# Building a minibinder against Cas4 from Thermus: a walk through the interface

The target is the CRISPR-associated protein Cas4 from Thermus, or possibly one domain of it, and the binder is a 67-residue minibinder.

Target sequence: AHRRAAQGAAGRGASLHGWAETYLKGLNPPLPEEEPLRKMCLSLREWWEGNGGHPLRSEEVVFHPQHLYAGRADLVARFGGRVVVVDLKTSSRVYPEHLLQVGAYALALRAEGVEVEGGLVLSLGDGLRVEEVPWEEAAEAFLGLLRVHAFLRGLTP

Starting binder sequence: SEKQELIEVLVLIAIELKLLEVVEAEDEDGEERPVVVIDFDALDDNRDELVEEKKEEFEEVLDALEQ

The two are predicted to dock like this:
């Protein structure tokens, strides 16, 4: 029972990302029927359509070959010629670690040659909240965290 | 207060460090290297519980140091 409840709650984030990936590929998936997932997907769709975005990457692995970190970027999109990393969260608010995540992704994408010019976190858990990330500053902070992590684990940067 | 601000920073750092996972991966030259994988979604279900747990731990430590 506890395992099923925990898996159900943990699965909402994956279900949101799965729906978003399908939607952004232009496959026009039906909205989920279960709340709160339905409202989250609807809010995302309305935001996307209202902002005139063009998807460049969806659910794509990013890797920084010098700093040796990886992650999966939910969305890299173009809005009016500006390339932006967008991260989707099921939380009700945007937390500091979300900003670090976007900064890390933006930095890795720039190392790959993608000219990222911004970062956003969309928090969908209690209506839509959009936070613009100062991605350069967030990337610097993330690199600091990475150095501390490497030292504590006995790794050399 | 200064103490509460310190506790908040320490909690944040502790949470962020917990979310970094090291895996072994081969680079382009075939050498295995540790790579840090970012997976902040792992917190989604119990962030509030972890925050409260760490806050209490750091409060106890800081109170002891003031003695």
């Amino acid at each position: 029972a506890h395992r099923r409840a925990a898996q159900g709650a943990a699965g909402r984030g994956a279900s949101l990302h799965g729906w978003a990936e399908t939607y952004l590929k232009g496959l026009n998936p039906p909205l989920p029927e279960e709340e709160p997932l339905r409202k989250m997907c609807l809010s995302l769709r309305e935001w996307w359509e209202g902002n005139g975005g063009h998807p460049l990457r969806s659910e794509e692995v990013v890797f920084h070959p010098q700093h040796l970190y990886a992650g999966r970027a939910d969305l890299v999109a173009r809005f009016g010629g500006r390339v932006v990393v967008v991260d989707l969260k099921t939380s009700s608010r945007v937390y500091p670690e979300h900003l670090l995540q976007v900064g890390a992704y933006a930095l890795a994408l720039r190392a790959e040659g993608v000219e990222v010019e911004g970062g956003l976190v969309l928090s969908l858990g209690d209506g839509l909240r959009v936070e613009e990330v100062p991605w350069e500053e967030a990337a610097e902070a993330f690199l600091g965290l990475l150095r501390v992590h490497a030292f504590l684990r006995g790794l050399t940067p | 207060s200064e103490k509460q601000e310190l506790i908040e920073v320490l909690v944040l750092i502790a949470i962020e460090l917990k979310l970094l996972e090291v895996v072994e991966a081969e680079d382009e030259d075939g050498e295995e290297r540790p790579v840090v994988v970012i997976d902040f979604d792992a917190l989604d279900d119990n962030r509030d519980e972890l925050v409260e747990e760490k806050k209490e731990e750091f409060e106890e430590v800081l109170d002891a140091l003031e003695q």

The site on the target has three parts. Two helices present E97, L100 and Q101 on one side and F142, L145, L146 and H149 on the other. A strand, L68 to A70, has an exposed backbone that a binder strand can pair with. Around these lie polar loops, with T90, S92 and Y95 near one end. In the starting design, helix 1 and strand 1 of the binder covered the target's helices, strand 2 paired with the target's strand, and a loop and helix 2 reached towards Y95 and K89.

Every structure and every affinity outcome below is a computed estimate of interface quality, and none has been tested at the bench. Each step was compared with the working design, meaning the best one so far.

## Helix 1 over E97 and L145

Step 1 combined E to F at position 16, P to Q at position 34 and K to F at position 54. The binder's E16 lay against E97, L100 and L145 of the target, with its negative charge close to that of E97. P34 only brushed L68, and K54 had no lasting contact. Predicted affinity was about unchanged, so the working design stayed as it was. F16 now met L100, F142 and L145, while Q34 and F54 added little. The ring suits those greasy residues, but the contacts don't show why the set brought no net gain.

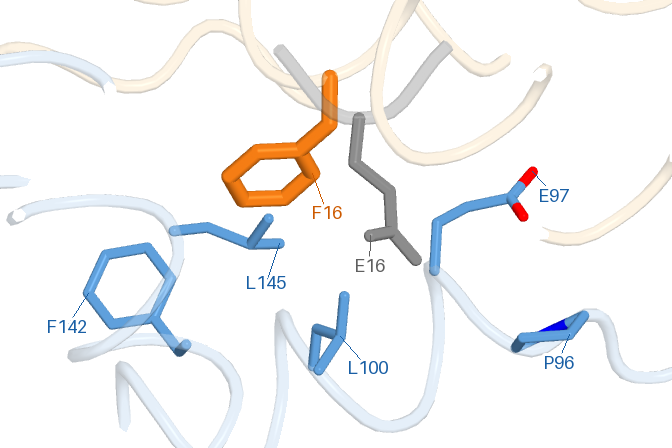
Close-up of E to F at position 16, with the old side chain in gray, the new one in orange and target residues P96, E97, L100, F142 and L145 in blue. In every panel, a dashed line is a polar contact in that particular model; the text counts only contacts that most of the models share.

Step 2 brought back E to F at position 16, this time with L to V at position 12 and D to E at position 44. L12 rested on the target's P96, and D44, in the loop, touched nothing steadily. Predicted affinity was higher, and all three substitutions were carried forward. F16 covered E97, L100, F142 and L145, V12 stayed on P96, and E44 hydrogen-bonded to T90 and its backbone. Losing the like charge beside E97 probably helped, but step 1 had the same F without a gain, so the credit can't be assigned.

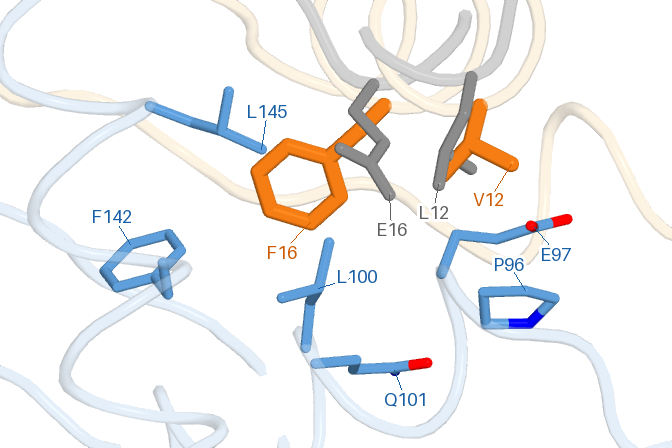
Close-up of E to F at position 16 and L to V at position 12, with target residues P96, E97, L100, Q101, F142 and L145.

Step 3 made three substitutions: I to N at position 15, F to L at position 16 and V to M at position 35. I15 leaned on E97, F16 had the contacts just described, and V35 in strand 2 sat against F63 and Y69. The set was expected to reduce affinity and was dropped. N15 hardly met E97 and L16 kept only E97 and L145, although M35 reached more of the strand. A polar N replacing a greasy I may be part of the cause, but the three were not separated.

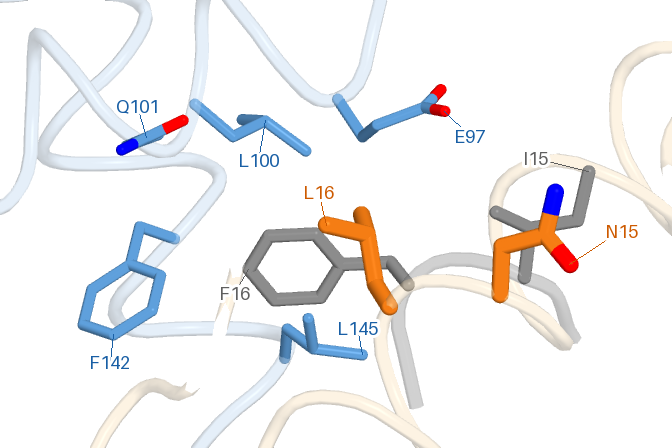
Close-up of F to L at position 16 and I to N at position 15, with target residues E97, L100, Q101, F142 and L145.

## The loop by K89 and T90

Step 4 changed D to S at position 39, E to D at position 44 and D to L at position 48. D39 had no lasting contact, E44 held its hydrogen bonds to T90, and D48 in helix 2 was only just in reach of Y95. Predicted affinity was lower, so the working design kept its own residues. D44 exchanged T90 for a salt bridge with K89 and a hydrogen bond to H98, and L48 came no closer to Y95. On paper that is a fair exchange at position 44, so the contacts don't explain the drop.

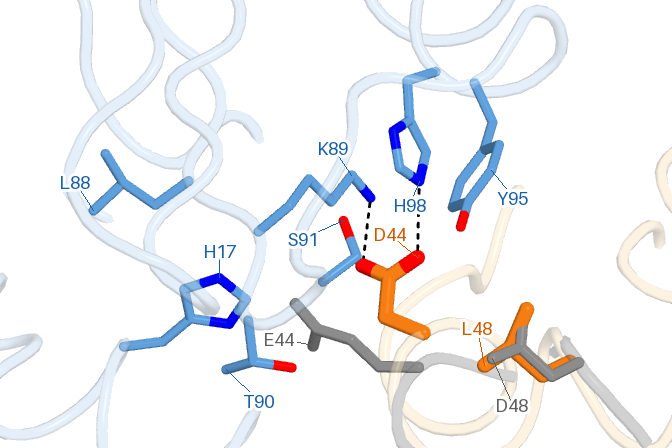
Close-up of E to D at position 44 and D to L at position 48, with target residues H17, L88, K89, T90, S91, Y95 and H98.

## Strand 1 near H149 and R153

Step 5 put E for L at position 19, R for V at position 22 and G for A at position 25. V22 lay against the target's R153, L19 was at the edge of contact with E97, and A25 touched nothing steadily. This set was expected to reduce affinity, and it was not kept. R22 still lay against R153, where two positive charges probably repel each other. E19 and G25 made no lasting contact, though neither can be cleared of blame.

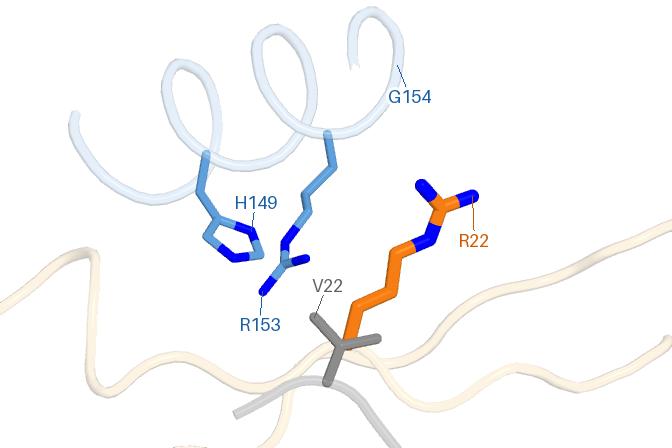
Close-up of V to R at position 22, with target residues H149, R153 and G154.

Step 6 paired L to E at position 20 with D to N at position 41. L20 rested on H149. D41 had formed a salt bridge with K89 in the starting design but had no steady contact in the working one. Predicted affinity fell sharply, and the pair was discarded. This happened even though E20 hydrogen-bonded to H149 and N41 to H17. A charge in place of a greasy side chain near L145 likely cost more than the new bonds returned, if position 20 was the cause.

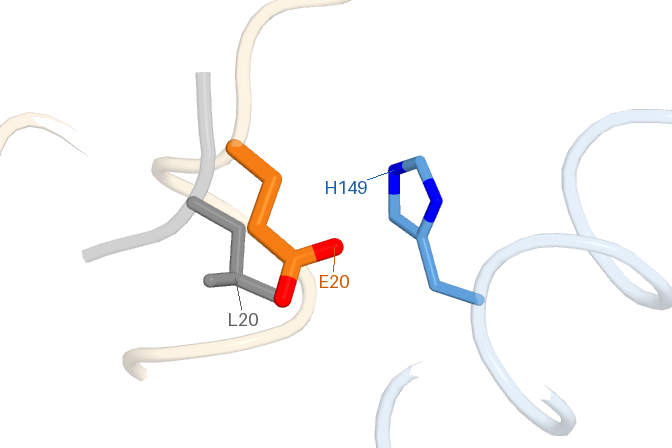
Close-up of L to E at position 20, with target residue H149.

Step 7 tried L to Y at position 20 together with I to L at position 38. L20 again started on H149, while I38 in strand 2 paired its backbone with that of A70 and set its side chain against F142. The result was a lower predicted affinity, and neither substitution was carried forward. Y20 spread over F142, L145, L146 and H149 and hydrogen-bonded to the backbone of L146, and L38 kept the contacts of I38. More contact did not help here, perhaps because the ring is too bulky for the spot.

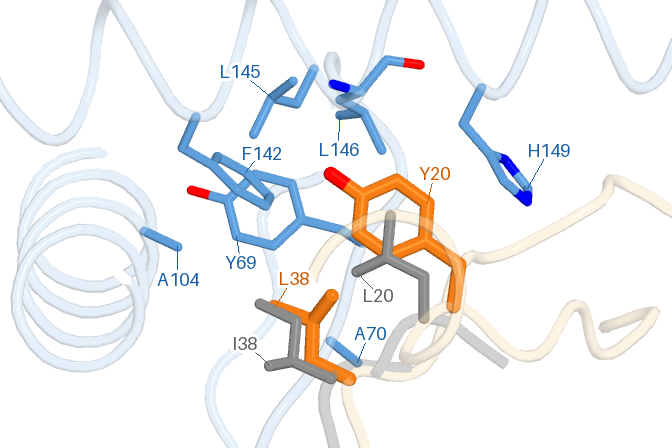
Close-up of I to L at position 38 and L to Y at position 20, with target residues Y69, A70, A104, F142, L145, L146 and H149.

## Position 16 and its neighbours

Step 8 combined F to I at position 16 with the same I to L at position 38. F16 covered E97, L100, F142 and L145, and I38 was as before. Predicted affinity barely moved, and the working design stood. I16 gave up only F142, while L38 kept its pairing with A70 and also met Y69. Both substitutions stay greasy, which probably explains the tolerance. The result also makes Y20 the likelier problem in step 7.

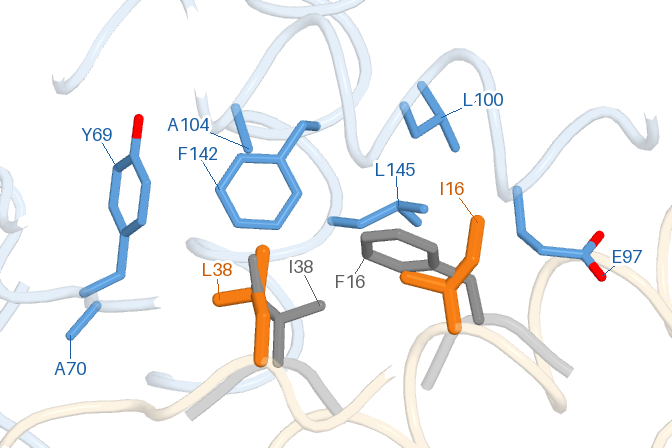
Close-up of I to L at position 38 and F to I at position 16, with target residues Y69, A70, E97, L100, A104, F142 and L145.

Step 9 repeated F to I at position 16, now with E to P at position 24 and A to V at position 25. E24 and A25, in strand 1, had no steady contact with the target. Once more the prediction was about level, and nothing was carried forward. I16 held E97, L100 and L145 as before, and P24 and V25 stayed clear of the target. A greasy side chain at position 16 seems to be enough, with or without a ring.

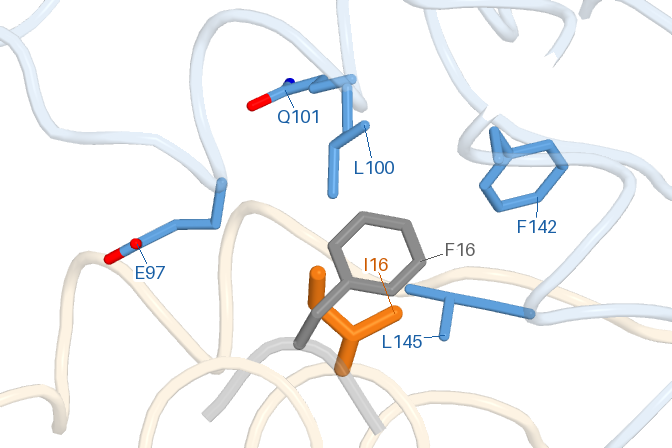
Close-up of F to I at position 16, with target residues E97, L100, Q101, F142 and L145.

Step 10 placed Y for F at position 16, G for A at position 25 and D for E at position 26. Of the three original residues, only F16 touched the target. Affinity was predicted to be much lower, and the set was rejected. The model no longer settled on one placement for the binder, so there are no new contacts to read. The polar hydroxyl of Y among L100, F142 and L145 is one possible cause, but the other two changes were not tested apart from it.

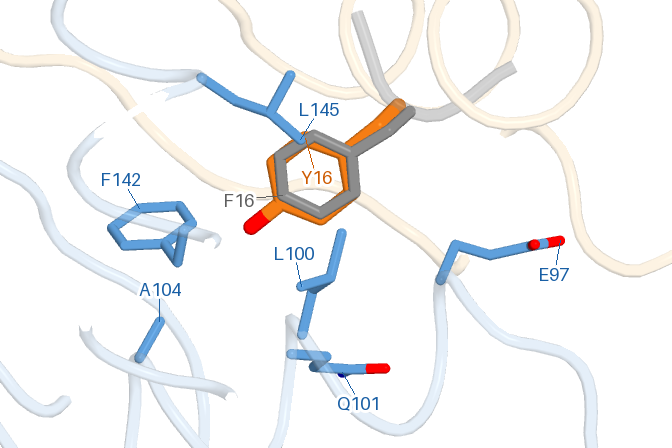
Close-up of F to Y at position 16, with target residues E97, L100, Q101, A104, F142 and L145.

Step 11 joined F to N at position 16 with F to L at position 40. F40, in the loop after strand 2, lay against E97 and Q101. The pair was expected to reduce affinity and went no further. N16 lost F142, and L40 kept only Q101. I16 had lost F142 too without a penalty, so the polarity of N is a better suspect than the missing contact, though L40 may share the blame.

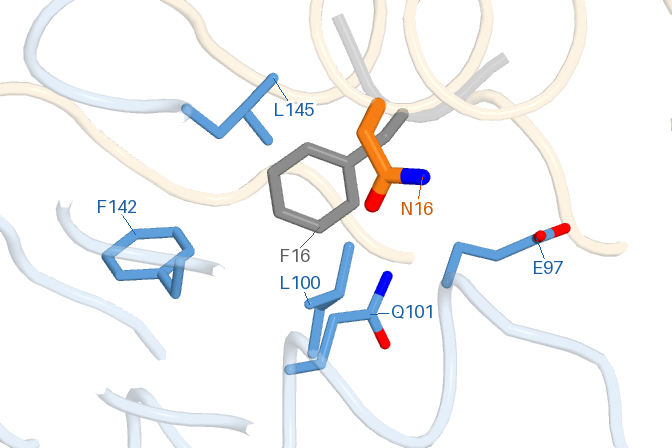
Close-up of F to N at position 16, with target residues E97, L100, Q101, F142 and L145.

Step 12 was a single substitution, I to L at position 15, where I15 leaned on E97. Predicted affinity was essentially the same, so I15 stayed in the working design. L15 had no lasting contact with the target. One greasy residue had replaced another of equal size, and the lost touch on E97 was apparently worth little.

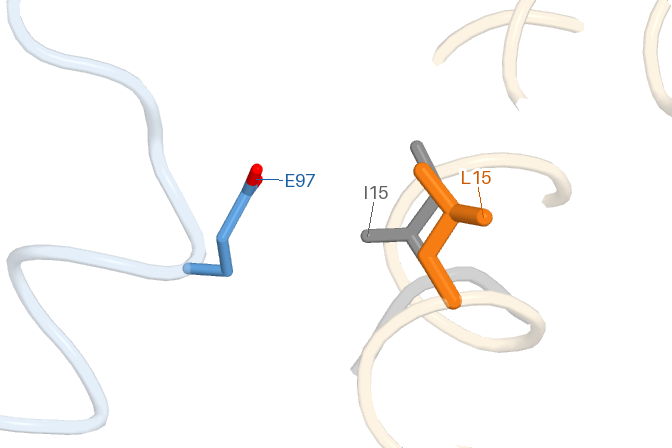
Close-up of I to L at position 15, with target residue E97.

## Helix 2 over Y95 and E97

Step 13 was also a single substitution, R to W at position 47. R47 lay against the target's Y95 and formed a salt bridge with E97. The change was expected to enhance affinity, and W47 entered the working design. It covered Y95, E97 and H98. Because nothing else changed, the gain belongs to this position. The broad aromatic surface next to Y95 and H98 probably outweighed the lost salt bridge.

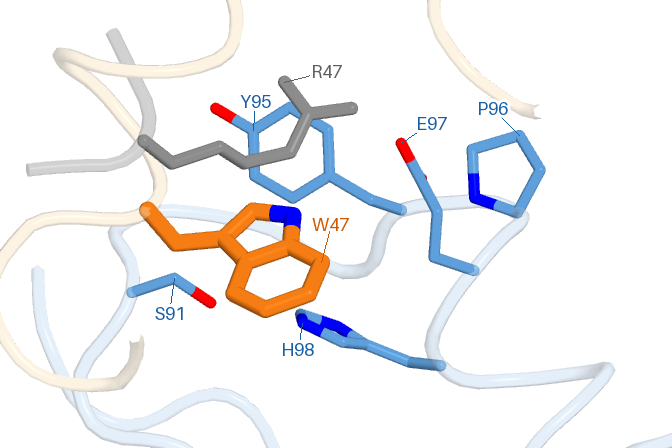
Close-up of R to W at position 47, with target residues S91, Y95, P96, E97 and H98.

## Strand 2 and the loop after it

Step 14 set T for I at position 15 and G for V at position 36. V36 paired its backbone with L68 and A70 and turned its side chain to Y69 and L146. I15 was still on E97. Predicted affinity dropped by a wide margin, and the working design was left alone. No settled placement came out of the model. G has no side chain to cover Y69 and L146, which is a likely cause, but T15 came along with it.

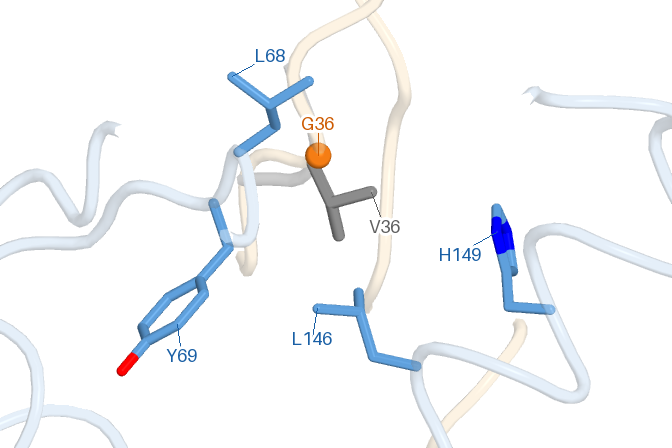
Close-up of V to G at position 36, with target residues L68, Y69, L146 and H149.

Step 15 combined L to D at position 17 with F to W at position 40. L17 rested on H149, and F40 now lay against E97, H98 and Q101. Much lower affinity was predicted, and both substitutions were dropped. Again the binder had no settled placement. A negative charge replacing a greasy residue in helix 1 is the likelier culprit, but W40 was never tested alone.

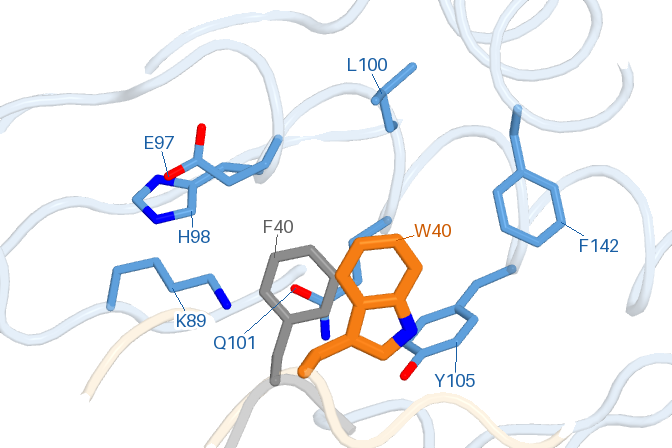
Close-up of F to W at position 40, with target residues K89, E97, H98, L100, Q101, Y105 and F142.

## Helix 2 and its surroundings

Step 16 brought back I to L at position 15, together with W to Y at position 47. W47 covered Y95, E97 and H98. Predicted affinity was higher, and both substitutions were carried forward. Y47 kept Y95 and E97 and added a hydrogen bond to E97, while L15 only grazed E97. Y offers both a ring and a polar group, which suits this mixed spot. L15 had been neutral alone in an earlier working design, which points to position 47 without proving it.

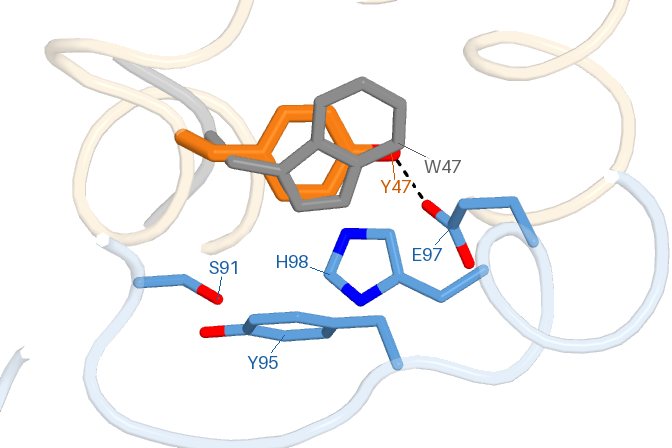
Close-up of W to Y at position 47, with target residues S91, Y95, E97 and H98.

Step 17 made the substitutions L to N at position 19 and K to F at position 54. Neither L19 nor K54 had a steady contact with the target. The pair was expected to enhance affinity, and it was taken up. N19 and F54 did not touch the target either, so the contacts don't explain the gain. F54 had also been part of the neutral set in step 1.

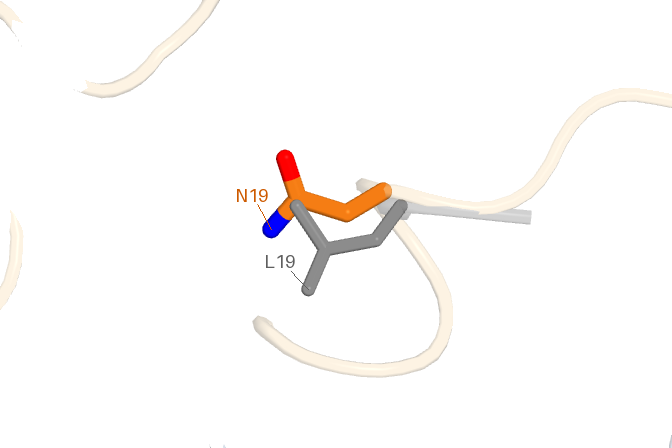
Close-up of L to N at position 19, with no target residue near enough to be drawn.

The design from step 17 was the best overall, with a far higher predicted affinity than the starting one.

Final binder sequence: SEKQELIEVLVVIALFLKNLEVVEAEDEDGEERPVVVIDFDALEDNYDELVEEFKEEFEEVLDALEQ

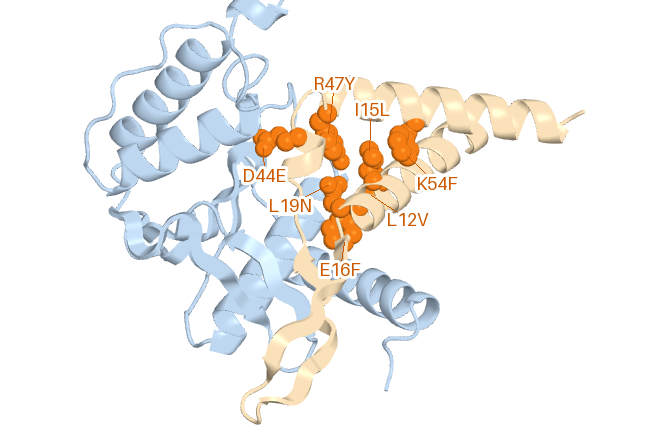
The whole final complex, with the target in pale blue, the binder in pale orange and the side chains that differ from the start as orange spheres.

## What this target wants from a binder

The predictions favor a greasy face on helix 1 and strand 1. Position 16 sits over E97, L100, F142 and L145, where F and I did equally well, while sets containing Y or N there fell. Positions 17 and 20 look best as L. Sets with a charge at either one fell sharply, and the set with a bulky Y at position 20 also fell. Position 15 accepts I or L, but the sets with N or T there did worse.

Strand 2 should keep its backbone pairing with L68 and A70 and carry branched or greasy side chains such as V36 and I38. G at position 36 is best avoided, although that warning comes from a paired change.

Position 47 wants an aromatic side chain against Y95. W beat R by itself, and Y, which also hydrogen-bonds to E97, is the favored choice, with slightly less certainty. F40 should probably stay, since both sets that replaced it did worse.

The polar loops call for polar partners. In the final model, E44 hydrogen-bonds to H17 and T90, D45 to the backbone of R12 and G13, and D48 to S92 and Y95. Two things look worth avoiding: a negative charge facing E97 and a positive one facing R153. Both are sound chemistry, but neither was isolated here. The gain that came with N19 and F54 remains unexplained, so it is a weak basis for a general rule.